A nanobody against a HicB-like antitoxin

The target was a HicB-like antitoxin domain-containing protein from Pseudomonadota. Its site combined strands and loops rich in small side chains with a helix bearing an exposed leucine and several acidic residues.

Target sequence: MANYIALIHKDADSDYGVSFPDFPGCVSAGPTLDEARAGAEEALALHMEGMLEDGEPIPEPTLLEDVMAVADNRDGVAVLVKAPALDQRSIRVNVTFPEDVLKQIDQFAQQSGYTRSGFLAVAAKHEIEREEKRKARG

Starting nanobody sequence: EVQLVESGGGVVQPGGSLRLSCVASRISYSLNTVAWYRQTPGNQRDWLATIARNGFAQYADSVKGRFTVSRDNAKNTVYLQMNSLRPEDTALYYCRDLYYHYWGQGTLVTVSS

Here is the predicted structure of the unmutated complex.
């Protein structure tokens, strides 16, 4: 597992924004600092997944002094964000689905560039996070 | 399935402007974080700009100051305003939803004198 520097941005009348100097185009946002930071972990994981699907190499973390040498980066506050392990912690399991549901899963996964298990893992993580947010509000 | 649809491409003279739009093929799918890319034949797709759901945006250095990404969440649409276009901006332009990794099919922009 590697840590990457994220930059937190805030204007007086805006939400929080988060960017990753090592991952151009990887951004997160939130109405509070805690939500933006939590969203940044999710955004980084999803961005890395997309890079792997595209066959792009994952960059090594850039040092803080090199990040902060760029003037535009100094408008942000630097934090460390933990990236997921690139090798999956995979456990083989057997599951049962209705045949029509499994066909839909496979069709969507193929059209979106996922394996069956890859899509299922991503979808499950998203649903778990959505349920955790719902419980936190309710 | 969900696909993204780009529009607004065309032929324009150097120094001109175009506005690209990105929408989802299904009304029920709300666009999340959307990124714009472009690609010329024989090259990788180049990232241009990304916009989060709340409007926070990031730009590649090559287009900063000339391109602006924006969104209208009520219309479920993301835009790329391209100003001061140059011949090297000629490319196929794609949008991508980064939450579920959906791609569009692309819209061609040609800048020629």
């Amino acid at each position: 597992m590697a840590n990457y520097i994220a930059l937190i941005h805030k204007d007086a009348d805006s939400d929080y924004g988060v960017s990753f100097p090592d991952f151009p185009g990887c951004v997160s946002a939130g109405p509070t600092l805690d939500e933006a930071r939590a969203g940044a972990e999710e955004a980084l994981a999803l961005h890395m997944e997309g890079m792997l699907e595209d066959g792009e190499p994952i960059p090594e973390p850039t040092l803080l002094e090199d990040v902060m040498a760029v003037a535009d980066n100094r408008d942000g506050v630097a934090v460390l964000v933990k990236a997921p392990a690139l090798d999956q912690r995979s456990i083989r399991v057997n599951v049962t689905f209705p045949e029509d549901v499994l066909k839909q899963i496979d069709q969507f996964a193929q059209q979106s560039g996922y394996t069956r298990s890859g899509f299922l893992a991503v979808a499950a993580k998203h649903e778990i996070e959505r349920e955790e947010k719902r419980k936190a509000r309710g | 399935e969900v696909q993204l649809v780009e529009s607004g491409g065309g032929v324009v003279q150097p120094g001109g402007s175009l506005r690209l739009s990105c929408v989802a093929s299904r009304i029920s799918y709300s666009l999340n974080t959307v990124a714009w890319y472009r690609q010329t034949p024989g090259n990788q797709r180049d990232w241009l700009a990304t916009i989060a759901r709340n409007g926070f945006a990031q730009y590649a250095d090559s287009v900063k100051g000339r391109f602006t990404v924006s969104r209208d969440n009520a219309k479920n649409t993301v835009y790329l305003q391209m100003n001061s276009l140059r011949p090297e901006d000629t490319a196929l332009y794609y949008c991508r939803d980064l939450y579920y990794h959906y791609w569009g099919q692309g819209t061609l922009v040609t800048v020629s004198s």

All structures and binding outcomes were computed, not measured, and may be mistaken. Numbering runs sequentially along each chain, without an antibody scheme, and every replacement was in the nanobody.

In the first round, phenylalanine 56 to lysine and tyrosine 100 to glutamate gave a design predicted to bind far more weakly. Phe56, in the CDR2 loop, had rested against target His9, Gly17, Val18 and Val27, while Tyr100, in CDR3, had no lasting contact. The variant could not be placed reliably, perhaps because lysine suited that largely nonpolar patch poorly.

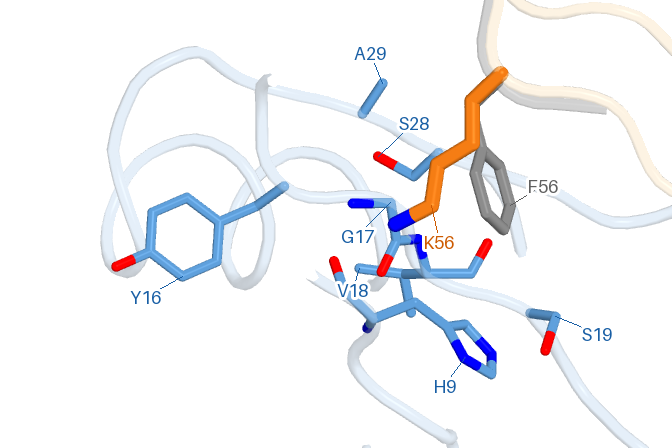
Phenylalanine 56 (gray) to lysine (orange), overlaid on the earlier pose near target His9, Gly17 and Val18 (blue). In every panel, a dashed line is a polar contact in that particular model; only those that persist from model to model count as bonds in the text.

Asparagine 54 to tyrosine with phenylalanine 56 to glutamate was far inferior by the score. Asn54, also in CDR2, had hydrogen-bonded to target Asp15 and touched Ala29. With both that amide and the neighboring ring replaced, no dependable complex emerged.

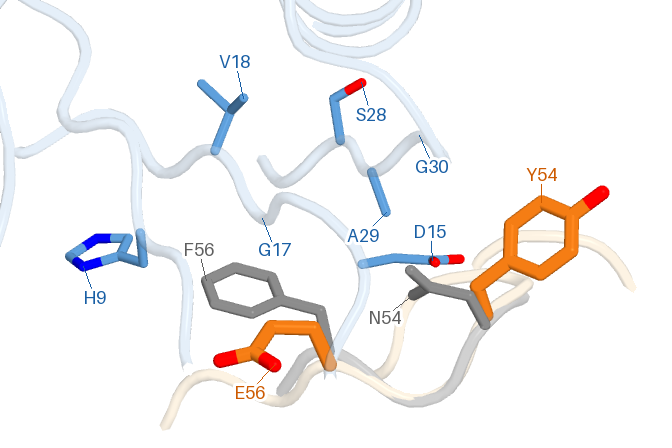
Asparagine 54 to tyrosine and phenylalanine 56 to glutamate, overlaid near target His9, Asp15 and Ala29.

Next, asparagine 54 to aspartate and tyrosine 99 to leucine greatly weakened predicted binding. Aspartate may have repelled target Asp15, and leucine could not keep the hydrogen bond from Tyr99 in CDR3 to target Glu42, but the pose was too uncertain to tell.

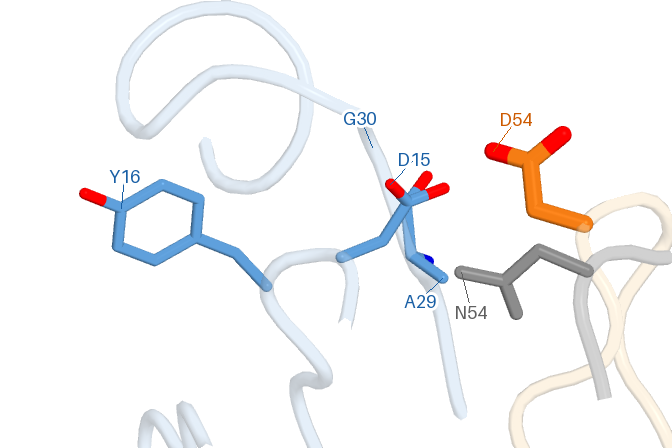
Asparagine 54 to aspartate, beside target Asp15 and Ala29.

Phenylalanine 56 to methionine with tyrosine 99 to alanine was also far inferior by the score. Rings were removed from both the target's strands and its helical Glu42 and Leu46, and the nanobody's position became unclear.

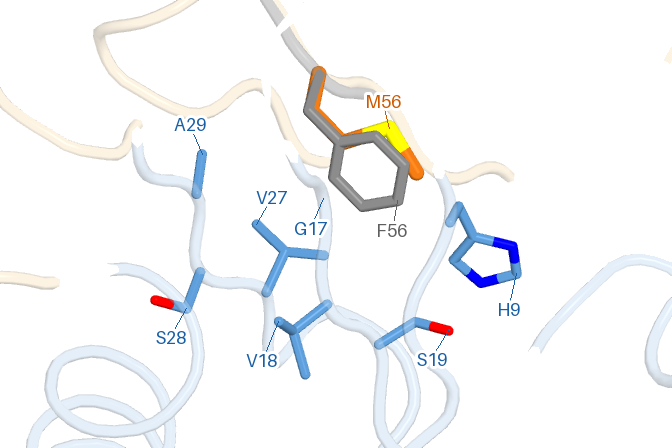
Phenylalanine 56 to methionine, overlaid near target His9, Gly17 and Val27.

With phenylalanine 56 to tyrosine and tyrosine 99 to leucine, the nanobody was predicted to bind more weakly. Tyr56 kept the old ring's contacts except target Val18. Leu99 lost target Glu42 and only grazed Leu46, which nanobody His101 now contacted. Retaining a ring at 56 may have limited the damage.

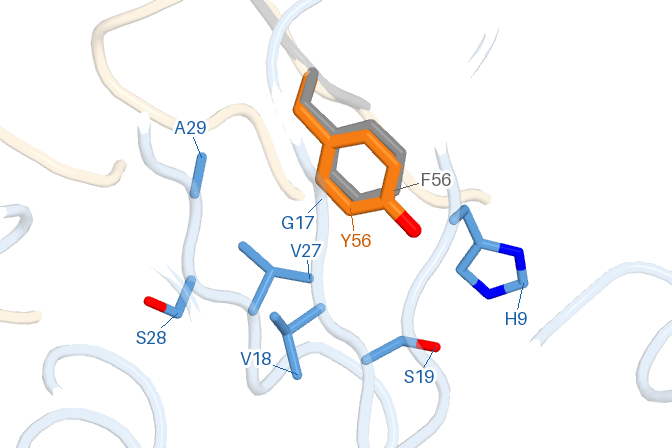
Phenylalanine 56 to tyrosine, overlaid on the new pose near target His9, Gly17 and Val27.

Asparagine 54 to proline and phenylalanine 56 to glycine gave much weaker predicted binding. Proline could not donate a hydrogen bond to target Asp15, and glycine offered no side chain for packing. No convincing pose remained.

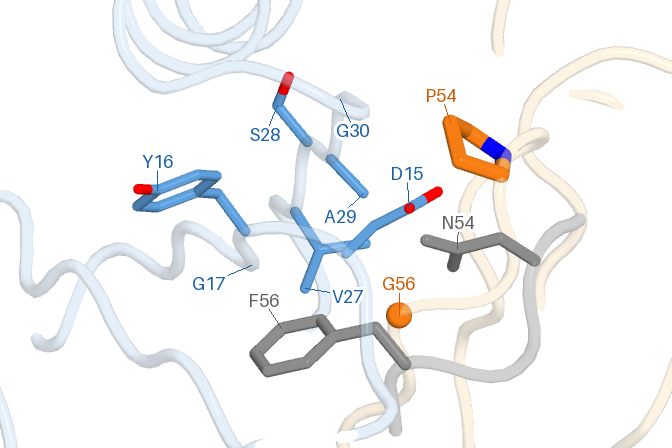
Asparagine 54 to proline and phenylalanine 56 to glycine, near target Asp15, Gly17 and Val27.

Threonine 50 to leucine with phenylalanine 56 to serine was far inferior by the score. Thr50, in CDR2, had hydrogen-bonded to the backbone of target Gly25 and lain against Val27. Losing either its hydroxyl or the ring could explain why the complex was left undefined.

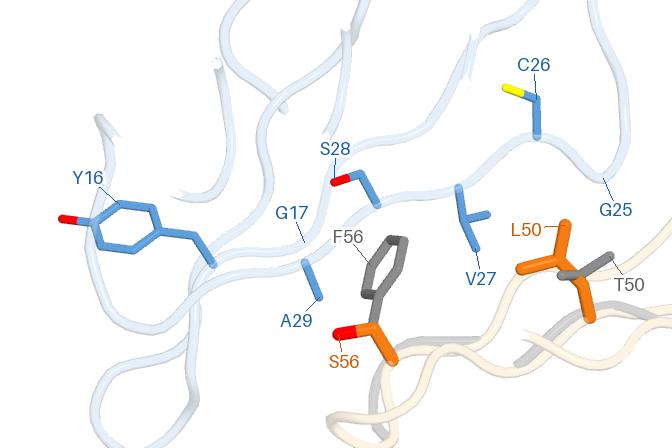
Threonine 50 to leucine and phenylalanine 56 to serine, overlaid near target Gly17, Gly25 and Val27.

A design with threonine 50 to arginine and histidine 101 to tyrosine was predicted to bind far more weakly. His101, in CDR3, had hydrogen-bonded to the backbone of target Leu46 and touched Glu49 and Gly50. Both larger side chains may have crowded the interface, though no reliable structure showed this.

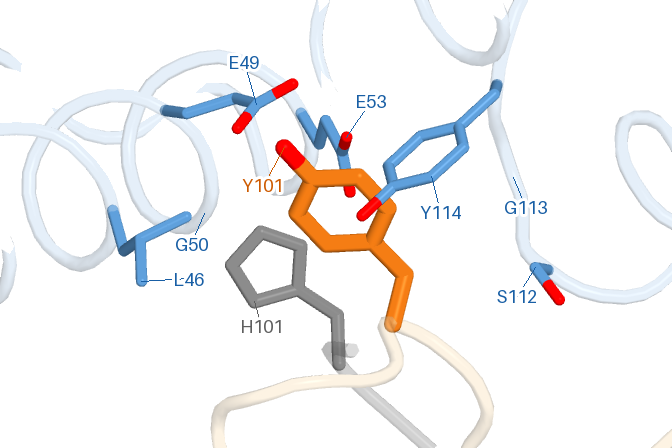
Histidine 101 to tyrosine, overlaid near target Leu46, Glu49 and Gly50.

The ninth round, still working from the starting design, combined alanine 52 to leucine, leucine 98 to arginine and histidine 101 to asparagine. The result was predicted to bind far more tightly and became the best design so far. In CDR2, Ala52 had scarcely reached target Val27 and Ala29, whereas Leu52 covered both and Ser28, apparently filling spare room. In CDR3, Leu98 had only brushed target Gly25 and Leu46. Arg98 hydrogen-bonded to the backbone of target Val27 and lay against Ala43 and Leu46, a double role suited to its long stem and polar tip. Asn101 hydrogen-bonded to the target's Gly50 backbone, Glu53 and Asp54, placing a compact amide on the acidic stretch of helix.

The pose also shifted. Framework Trp103 gained a hydrogen bond to target Asp54, while framework Asp61 approached the similarly charged target Asp72. Nanobody Thr50 and Phe56 lost their packing against target Gly25 and Val18, respectively, and nanobody Gln58 lost its hydrogen bond to the Gly25 backbone. No single replacement could be credited with the gain.

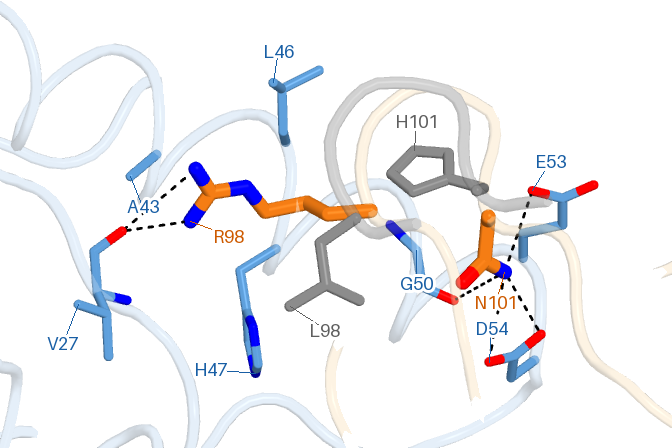
Leucine 98 to arginine and histidine 101 to asparagine, near target Val27, Leu46, Glu53 and Asp54.

On this new background, arginine 98 to tyrosine and asparagine 101 to histidine were far inferior by the score. The pose became uncertain, plausibly because the rings could not reproduce the new hydrogen bonds to the target's strand and helix.

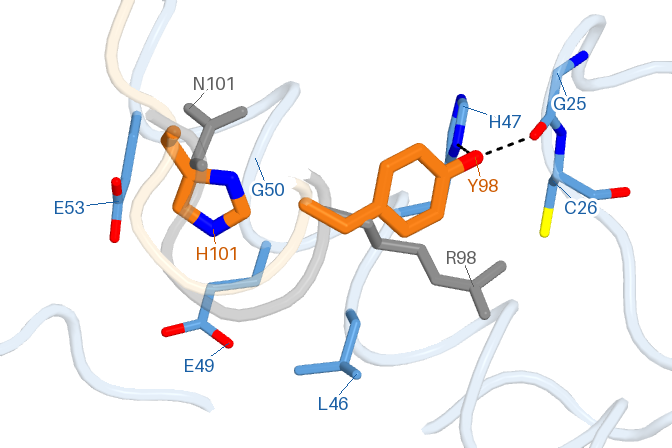
Arginine 98 to tyrosine and asparagine 101 to histidine, near target Leu46, Gly50 and Glu53.

Serine 28 to threonine with phenylalanine 56 to tyrosine gave tighter predicted binding, and both were kept. Nanobody position 28, in CDR1, made no persistent contact before or after. Tyr56 covered target Gly17, Val27 and Ala29 just as phenylalanine had, while nanobody Gln58 gained a hydrogen bond to the backbone of target Val18. The replaced residues' own contacts did not explain the gain. Tyrosine had appeared at 56 in an inferior design earlier, but with another partner replacement and before the pose shifted.

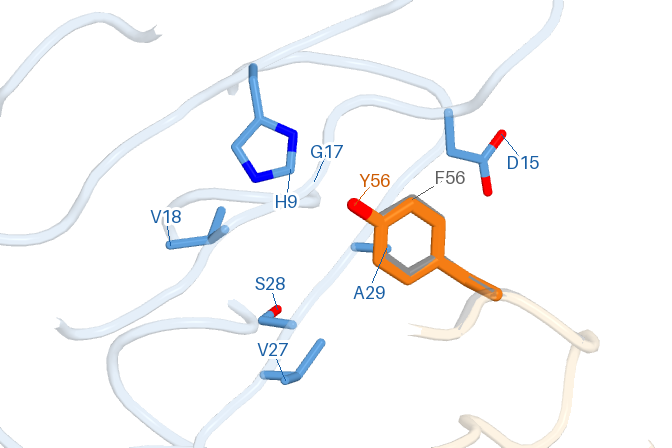
Phenylalanine 56 to tyrosine, overlaid on the new pose near target Gly17, Val27 and Ala29.

Tyrosine 56 to arginine with arginine 96 to lysine was far inferior by the score. Arg96, in CDR3, had originally formed a salt bridge with target Asp54 but by now only skimmed Leu46, His47 and Gly50. The lost ring therefore seemed the likelier cause, although the variant had no trustworthy pose.

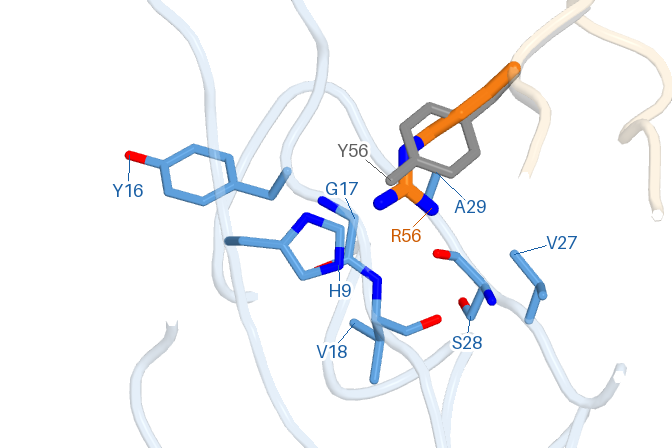
Tyrosine 56 to arginine, overlaid near target Gly17, Val27 and Ala29.

With glutamine 58 to methionine and tyrosine 99 to lysine, the nanobody was predicted to bind more tightly and became the best design so far. Gln58, in CDR2, had hydrogen-bonded to target His9 and the Val18 backbone and touched Val27. Met58 gave up those bonds and spread across target His9, Gly17, Val18, Ser19 and Val27, and nanobody Tyr56 added contact with target Asp15. Lys99 hardly reached target Leu46, where tyrosine had packed. Broader coverage by a flexible, nonpolar side chain may have outweighed the losses, though the replacements were not tested separately.

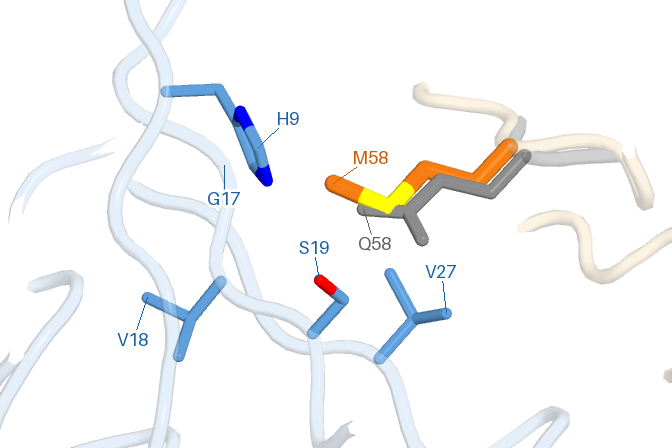
Glutamine 58 to methionine, near target His9, Val18, Ser19 and Val27.

Tyrosine 56 to asparagine and arginine 98 to lysine sharply weakened predicted binding and left the complex unresolved. Asparagine lacked the ring's broad face, and lysine, although still positive, may not have matched arginine's hydrogen bond to the target's Val27 backbone.

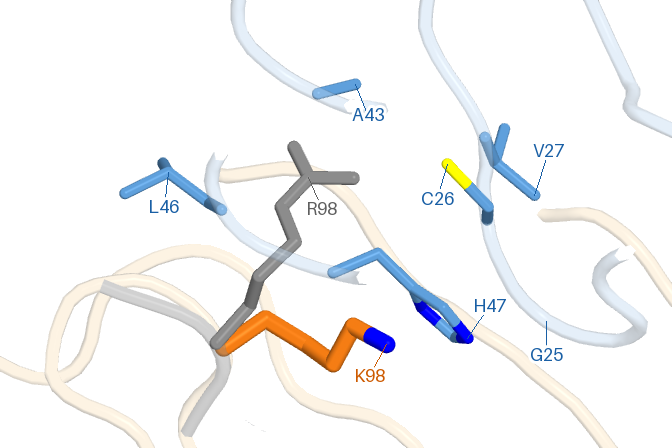
Arginine 98 to lysine, overlaid near target Val27, Ala43 and Leu46.

Threonine 50 to leucine with asparagine 101 to leucine was far inferior by the score. Leucine side chains could not hydrogen-bond to target Gly25 on one side or Gly50, Glu53 and Asp54 on the other, which may explain why no credible pose was found.

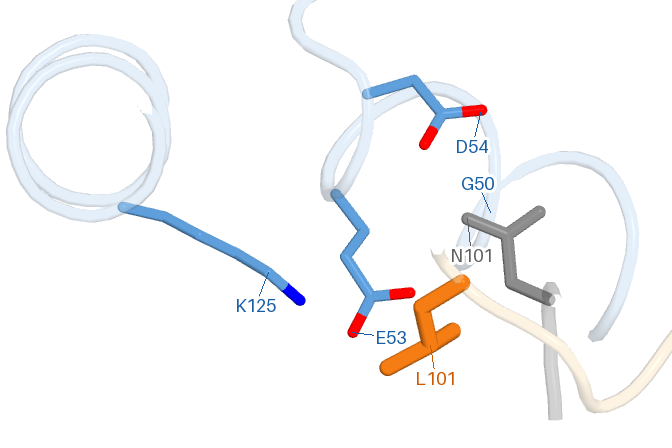
Asparagine 101 to leucine, overlaid near target Gly50, Glu53 and Asp54.

A design with threonine 50 to valine and tyrosine 56 to leucine was predicted to bind much more weakly. Valine kept threonine's shape without the hydroxyl for target Gly25, and leucine offered no flat ring for target Gly17 and Val27. The placement became doubtful, suggesting that nonpolar bulk was insufficient at one or both positions.

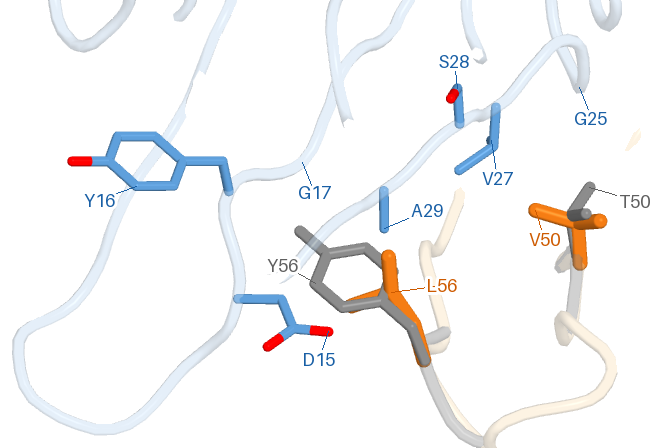
Threonine 50 to valine and tyrosine 56 to leucine, overlaid near target Gly17, Gly25 and Val27.

Leucine 52 to methionine with asparagine 101 to histidine was far inferior by the score. In a shifted pose, Met52 kept target Ser28 and Ala29 but lost Val27. His101 leaned on target Glu49, Gly50 and Glu53 without asparagine's hydrogen bonds. A restored salt bridge from nanobody Arg96 to target Asp54 apparently did not compensate.

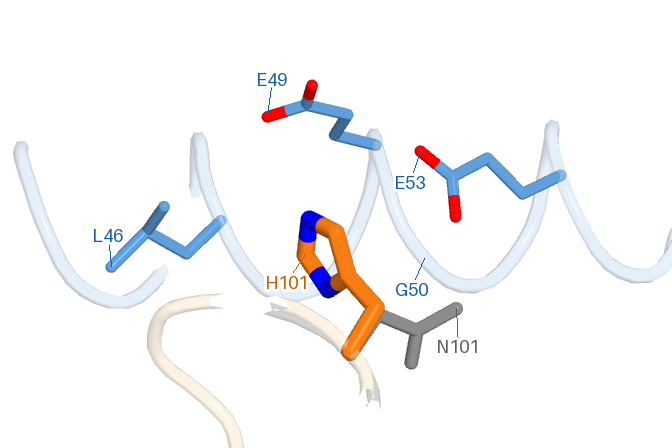
Asparagine 101 to histidine, overlaid on the new pose near target Glu49, Gly50 and Glu53.

Together, tyrosine 56 to valine, arginine 96 to lysine and asparagine 101 to tyrosine gave far weaker predicted binding. They removed the ring from the target's strands and the small amide from its helix, but without a reliable pose the cause stayed open.

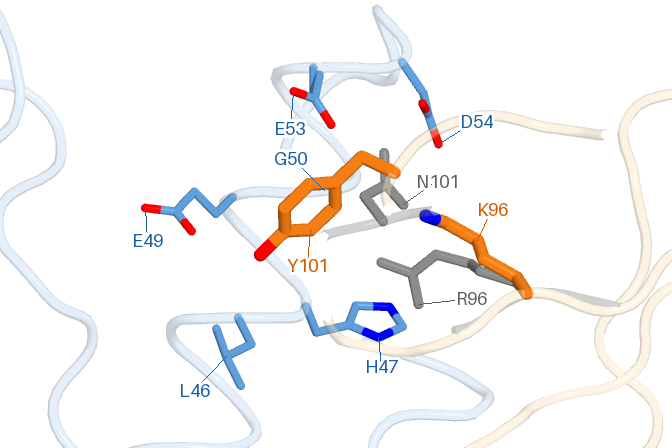
Arginine 96 to lysine and asparagine 101 to tyrosine, overlaid near target Leu46, Gly50 and Asp54.

The best design overall came from the thirteenth round and carried Thr28, Leu52, Tyr56, Met58, Arg98, Lys99 and Asn101. It was predicted to bind far more tightly than the start, with a confidently modelled interface.

Final nanobody sequence: EVQLVESGGGVVQPGGSLRLSCVASRITYSLNTVAWYRQTPGNQRDWLATILRNGYAMYADSVKGRFTVSRDNAKNTVYLQMNSLRPEDTALYYCRDRKYNYWGQGTLVTVSS

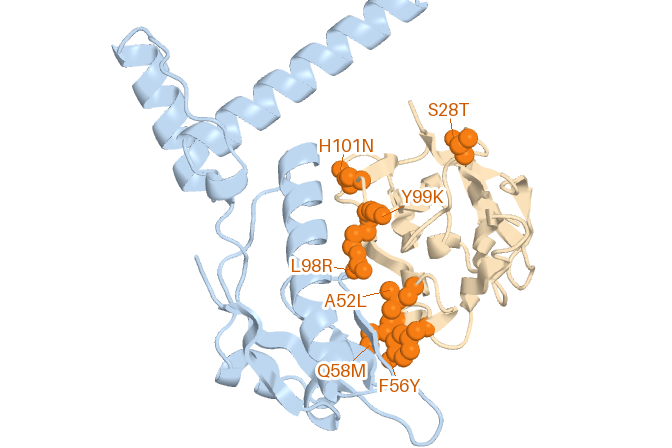
The final complex, with the target pale blue, the nanobody pale orange and the side chains that differ from the start as orange spheres.

The predictions favored a binder that covered the target's strands around Gly17, Val27 and Ala29 with leucine at 52, an aromatic ring at 56 and methionine at 58, while framework Trp47 rested on target Pro24 and Gly25. They also favored well-placed hydrogen bonds: a small hydroxyl side chain at 50 for the target's Gly25 backbone, arginine at 98 for its Val27 backbone, and asparagine at 101, supported by Trp103, for its acidic helix. They disfavored designs that lost the ring at 56, replaced Thr50 or Asn54, or exchanged Arg98 or Asn101 once these were in place. Because replacements always came in combination, each preference remained an inference.